# Designing a nanobody against a bacterial acyltransferase

The target was bacterial acyl-[acyl-carrier-protein]--UDP-N-acetylglucosamine O-acyltransferase.

Target sequence: MTTHQTSIISNNATIGGNVSIGQFTTIYDNVIIGDNVTIEGYCEIGVSNNLSEGLPLYIGNNSHIRSHSIFYEGSKFEEGLVTGHRVTVREKTAAEKICR

Starting nanobody, numbered sequentially: QVQLQESGGGLVQAGGSLRLSCAASGSLDRLSTLGWYRQAPGKQRELVAVIIYEHTKYADSVKGRFTISRDNAKNTVYLQMDSLRPEDTAVYYCNAYPDSDLRDGYWGQGTQVTVSS

Structure prediction before any mutation:
């Protein structure tokens, strides 16, 4: 896993191999990240609230999350998710609804 | 369409164990997200344990005591509950979600677990 000194990564998160985490990105507790994932800087990954019903955020293999994005917990993205910058992904969101 | 039925609940002394089963009417192969929730009287339903593909996650209150598992040959999901406490008393619900999203889940009717002190 490649990180920056300004990244904050929860010890409770499950993170696969060959993952890159950008500067000022936070990975929260209830998060599962697969292999070969890039998360750019200034992201909030796995923000909790009660709408998720406790379900984790799952980001599958080979995904690329662009900068300044906010992902709540409670969504599952199999593999190959690619986003645009500054997306907000609410709980229980399907991949086709995310701007690229 | 999948139907889920929980079993294995009952009355148990604190410190004891129970194993809950959730039988599915169809194959579990296309249900990548399988979970157990519980609801105690006067409380909101809470996630206890979940399987997403090969990963498991547990609520902090049950870590180290509960184990979720699946047996695809029997189309069954299990919750092994050890070192039970009175605060584990609740109705336990099995649920499952299709591979594609977490909105259209299938739910069981629930099984009561009562842990006496």
């Amino acid at each position: 896993m490649t990180t920056h000194q300004t990244s904050i990564i929860s010890n409770n998160a499950t993170i696969g191999g060959n993952v890159s985490i950008g500067q000022f990105t936070t990975i929260y507790d209830n998060v599962i990240i697969g292999d070969n994932v890039t998360i750019e800087g200034y992201c909030e990954i796995g923000v909790s609230n009660n709408l998720s019903e406790g379900l984790p955020l799952y980001i599958g293999n080979n995904s690329h999350i662009r900068s300044h994005s906010i992902f709540y917990e409670g969504s599952k993205f199999e593999e190959g998710l690619v986003t645009g910058h500054r997306v907000t992904v609410r709980e229980k969101t399907a991949a086709e609804k995310i701007c690229r | 369409q999948v139907q889920l039925q929980e079993s294995g609940g009952g009355l148990v002394q604190a410190g004891g164990s129970l194993r809950l089963s959730c039988a599915a009417s169809g194959s579990l192969d296309r249900l990548s997200t399988l979970g157990w929730y519980r609801q105690a009287p006067g409380k909101q339903r809470e996630l206890v344990a979940v399987i997403i593909y090969e990963h498991t996650k547990y609520a902090d209150s049950v870590k180290g005591r509960f184990t979720i598992s699946r047996d695809n040959a029997k189309n069954t999901v299990y919750l092994q509950m050890d070192s039970l406490r009175p605060e584990d008393t609740a109705v336990y619900y099995c649920n499952a979600y299709p591979d594609s999203d977490l909105r259209d889940g299938y739910w069981g009717q629930g099984t009561q677990v009562t842990v006496s002190s």

All structures and binding outcomes here are predictions from modelled complexes, not measurements.

## CDR1 and CDR2

The first variant, H55I with K57M, was a large predicted loss against the starting design, our initial reference. In CDR2, H55 had packed on target I32 and Y58, while K57 lay against I32 and P56 and hydrogen-bonded to the N12 backbone. Neither replacement could donate that bond, and the complex could no longer be modelled confidently.

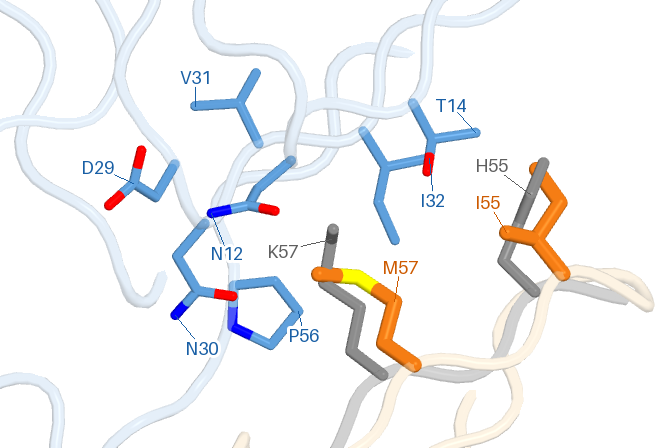
H55I and K57M near target N12, I32 and P56, with old side chains gray, new ones orange and target residues blue. Dashes in these pictures mark polar contacts in a single prediction; the description keeps to bonds found in a majority of the models.

T33S with Y53R was computed to be strongly unfavorable. T33 in CDR1 had only grazed target K76, but Y53 had packed on Y58 and K76 and hydrogen-bonded to E78. Trading its ring for a positive charge beside a lysine may have hurt, though no reliable pose emerged to show it.

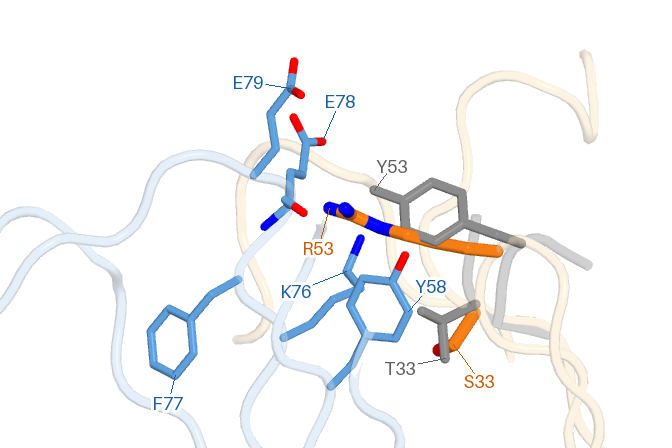
T33S and Y53R overlaid on the reference pose, near target Y58, K76 and E78.

With S32D and the CDR3 mutation D99R, the modelled interface improved, and both were carried forward. The contacts did not readily explain why. D32 lost serine's hydrogen bond to target K76 and sat near the like-charged E78, while the backbone bonds from binder positions 98 and 99 to K76 disappeared. In exchange, T33 hydrogen-bonded to K76 and D101 packed on target A94.

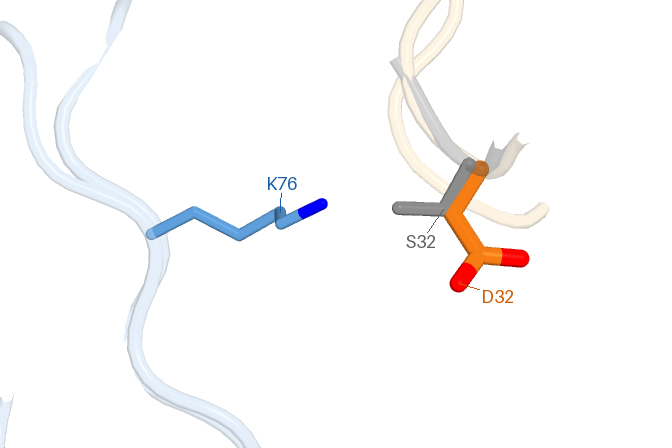
S32D beside target K76.

R30S, V50L and Y53F together gave a predicted gain and became the new reference. Position 30 made no steady contact either way. The longer L50 reached target L55 as well as P56, and F53 gave up the hydrogen bond to E78 but packed on it alongside Y58 and K76. Binder R99 now formed a salt bridge with E78, and P98 regained its backbone bond to K76. Fuller hydrophobic packing and better charge pairing may both have helped.

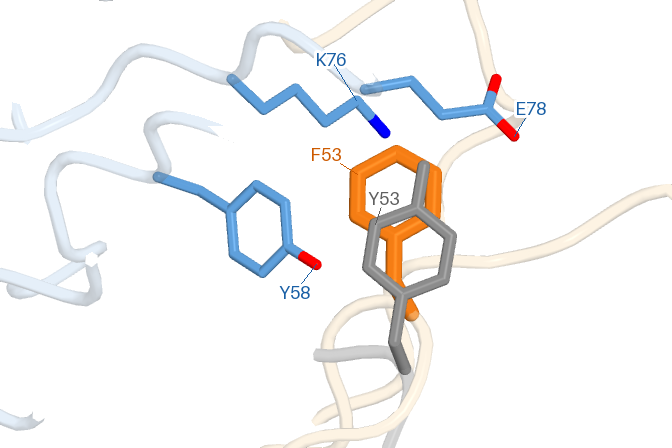
Y53F among target Y58, K76 and E78.

The modelled interface deteriorated sharply with L50F, E54D and Y97F. D54 kept glutamate's hydrogen bond to target Y58, and F97 in CDR3 packed on L55, which tyrosine had only brushed. However, F50 lost L55 and binder K57 lost P56, suggesting that a rigid ring fitted this patch less well than leucine.

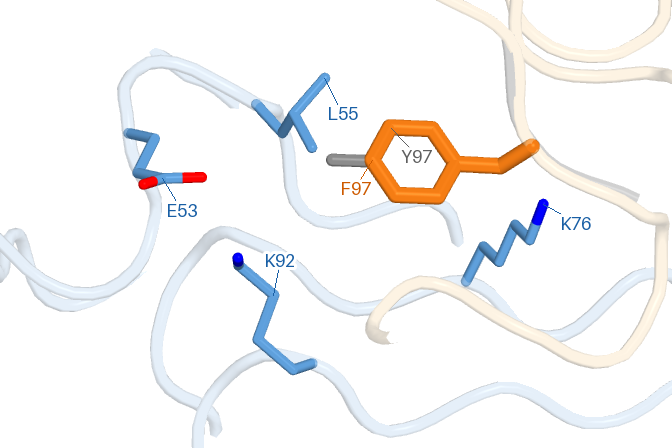
Y97F near target E53, L55, K76 and K92.

E54L, H55L and R103D produced a large predicted loss. They replaced a hydrogen-bond partner of target Y58, a ring packed on I32 and Y58, and a CDR3 arginine resting on K92. With no dependable pose, the cause remained unclear.

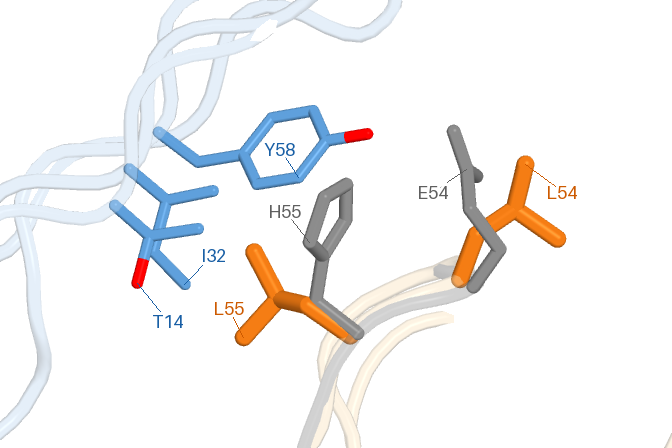
E54L and H55L overlaid on the reference pose, near target T14, I32 and Y58.

## The loops around target K76

D32G, S100D and L102H were computed to be roughly neutral and were not kept. Glycine removed the salt bridge that D32 made with target K76 in the reference, and D100 lost serine's packing on E96. H102 hydrogen-bonded to K76 and the G74 backbone, where leucine's side chain could only pack, perhaps offsetting those losses.

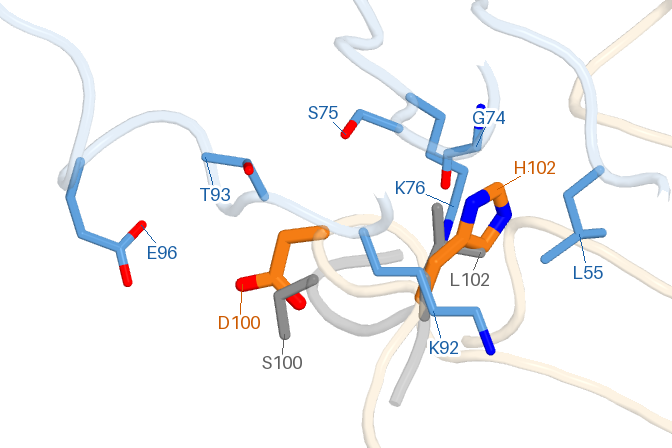
S100D and L102H near target G74, K76, K92 and E96.

F53A with H55Y was computed to be unfavorable. Y55 added contact with target T14, but the small A53 touched only Y58, losing K76 and E78. Binder R99 also lost its salt bridge, so the ring at 53 may have supported the neighboring CDR3 contacts.

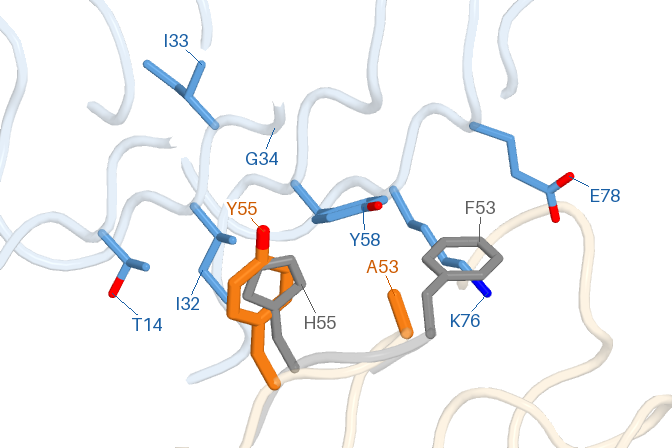
F53A and H55Y near target T14, I32, Y58, K76 and E78.

Under T33G and L102F, the modelled interface deteriorated badly. T33 had hydrogen-bonded to target K76, and L102 had nestled against S75, K76 and K92. Glycine lacks the hydroxyl and phenylalanine may have been too bulky, but the pose was too uncertain to tell.

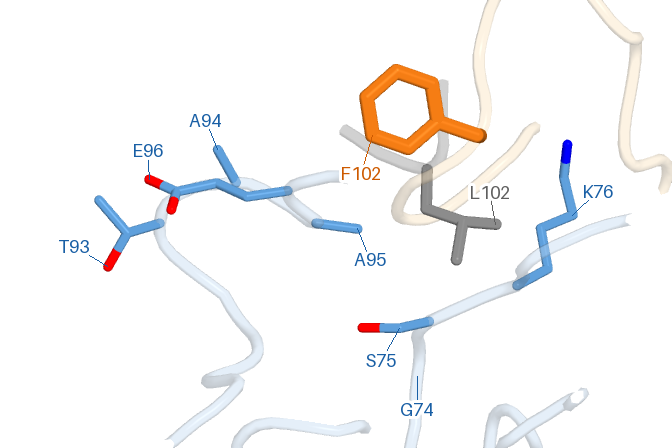
L102F near target S75, K76 and T93.

F53Y with R103Y was a predicted loss. Y53 kept phenylalanine's packing partners, while Y103 extended beyond target K92 to S75, K76 and T93 and hydrogen-bonded to the K76 backbone. Meanwhile binder I52 and D101 lost their hold on K76, so the new contacts may simply have displaced useful ones.

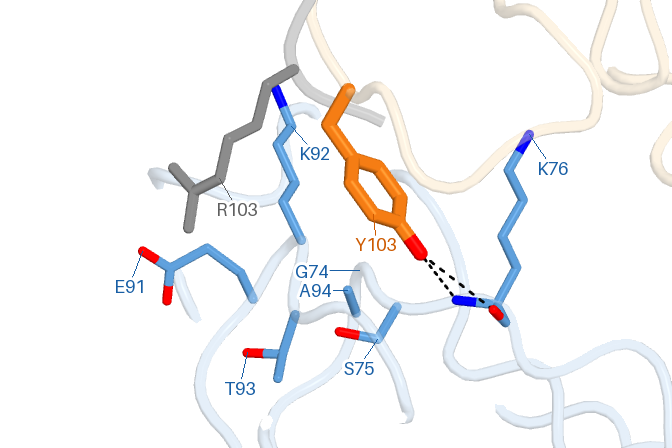
R103Y near target S75, K76, K92 and T93.

P98A and D101N left the modelled interface essentially unchanged, and the reference stayed. Both positions still hydrogen-bonded to target K76 through their backbones, which plausibly explains why the side chains could change.

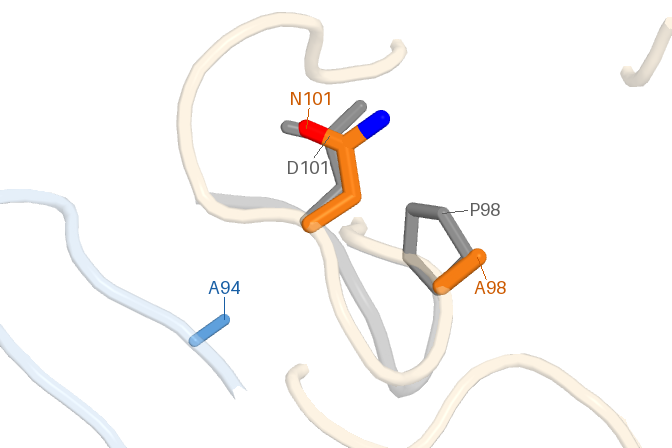
P98A and D101N, with target A94.

## The surface from target L55 to Y58

L50M with I52Y was computed to be highly unfavorable. L50 had covered target L55 and P56, and I52 had fitted against P56, Y58 and K76. Tyrosine may have crowded that space, although no convincing complex was obtained.

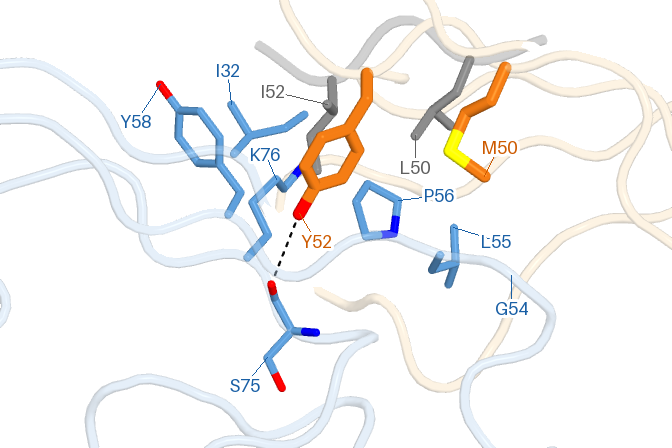
L50M and I52Y near target L55, P56, Y58 and K76.

T33M and H55V brought a steep predicted loss. M33 packed on target L55 and K76 but gave up threonine's hydrogen bond, and V55 kept I32 but lost Y58. The backbone bonds from P98 and D101 to K76 also vanished, as did the salt bridge from framework R45 to target E53. New hydrogen bonds elsewhere apparently did not compensate.

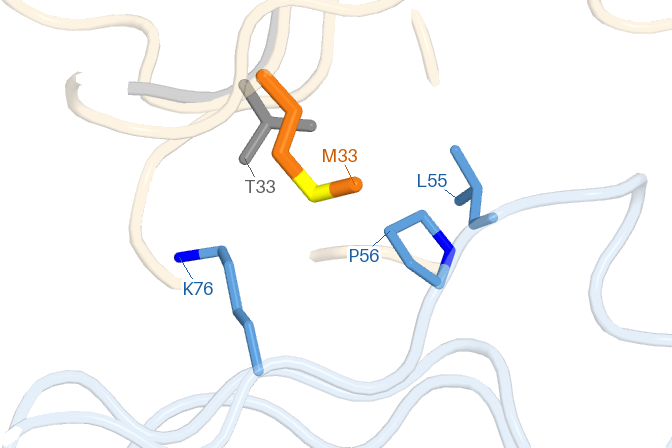
T33M near target L55, P56 and K76.

## CDR3 and target K92 to E96

S100G with D104N was computed to be favorable, and this variant became the reference. G100 only skimmed target E96, where serine had packed, and position 104 made no steady contact before or after. Binder R99 now paired with E96 as well as E78. A more flexible, less negative loop may have allowed this, outweighing lost contacts such as H55's with target Y58.

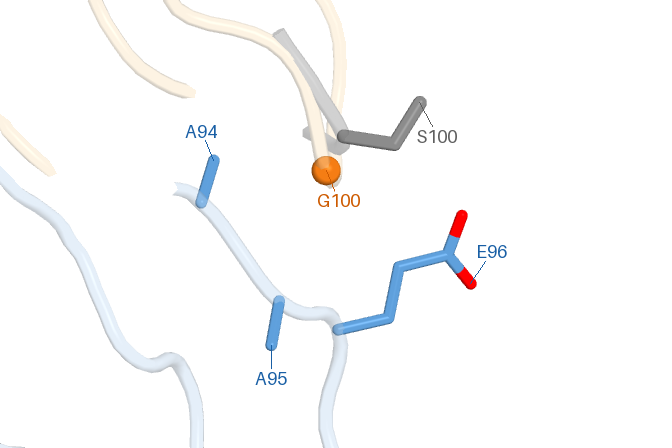
S100G near target A94, A95 and E96.

The modelled interface deteriorated with I52L, G100L and R103K. L52 added contact with target K76, and L100 packed on A95 and E96. But K103 lacked arginine's hydrogen bond to the K92 backbone, and D101 lost its bond to K76. The added packing seemed a poor exchange for these polar links.

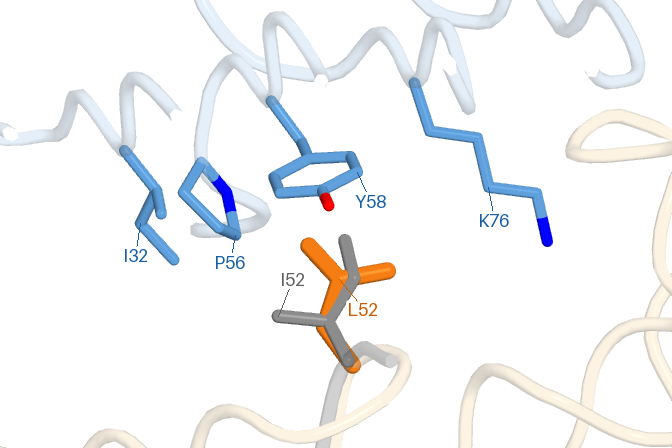
I52L among target I32, P56, Y58 and K76.

I52V, L102H and R103V led to a large predicted loss, with no trustworthy pose. Valine shortened the side chain facing target P56 and Y58 and removed the arginine bonded to K92. L102H had appeared in a neutral variant, which tentatively points to the valines.

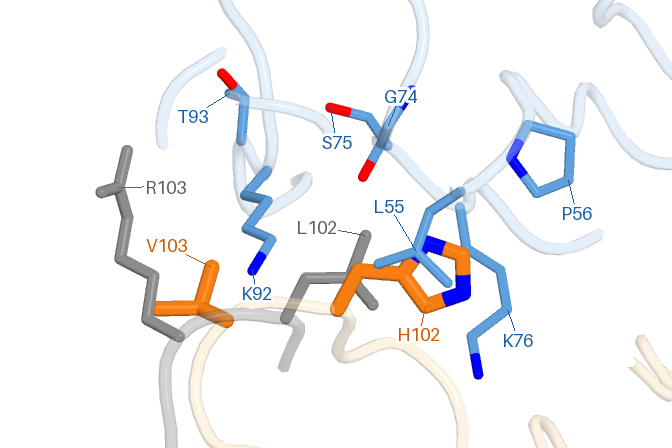
L102H and R103V near target S75, K76 and K92.

R99Y, G100V and R103E were computed to be very unfavorable. Y99 packed on target E78 but could not replace the salt bridges to E78 and E96. V100 packed on A95 and E96, while E103 scarcely reached K92. Swapping both arginines probably spoiled the loop's match to these acidic side chains and the K92 backbone.

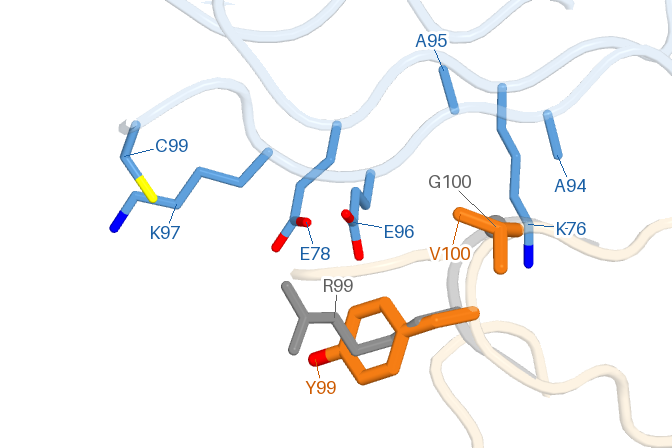
R99Y and G100V near target E78, A95 and E96.

## The whole interface

The best design came from the S100G and D104N variant and also carried R30S, S32D, V50L, Y53F and D99R. It had a confidently modelled interface and a large predicted gain over the start.

Final sequence: QVQLQESGGGLVQAGGSLRLSCAASGSLDSLDTLGWYRQAPGKQRELVALIIFEHTKYADSVKGRFTISRDNAKNTVYLQMDSLRPEDTAVYYCNAYPRGDLRNGYWGQGTQVTVSS

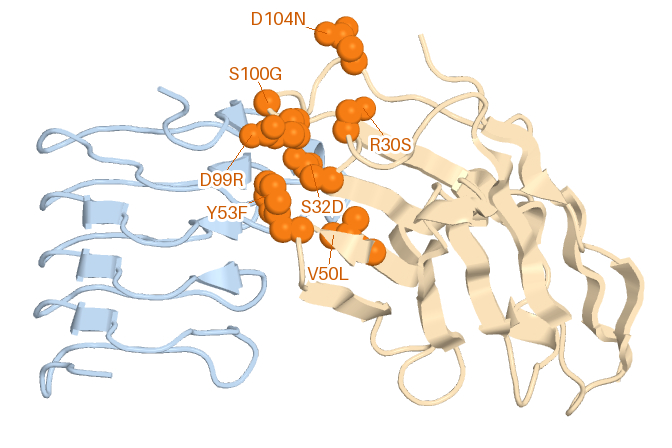
The final complex, with the target pale blue, the binder pale orange and side chains that differ from the start as orange spheres.

Because mutations came in groups, single-position preferences remain inferences. The predictions favor surrounding target K76 with polar partners: an acid at binder position 32, threonine at 33, and the backbones of 98 and 101, where side chains could vary. They favor aliphatic L47, L50 and I52 over the target stretch from G54 to Y58, an aromatic ring at 53, and H55 and K57 against target I32.

In CDR3, they favor R99 between target E78 and E96, glycine at 100, leucine or possibly histidine at 102, and R103 at the K92 backbone. Framework R45 adds a salt bridge to target E53. Changes to avoid include aromatic bulk at 50, 52 or 102 and replacing T33, H55 or R103, all of which appeared only in variants with predicted losses.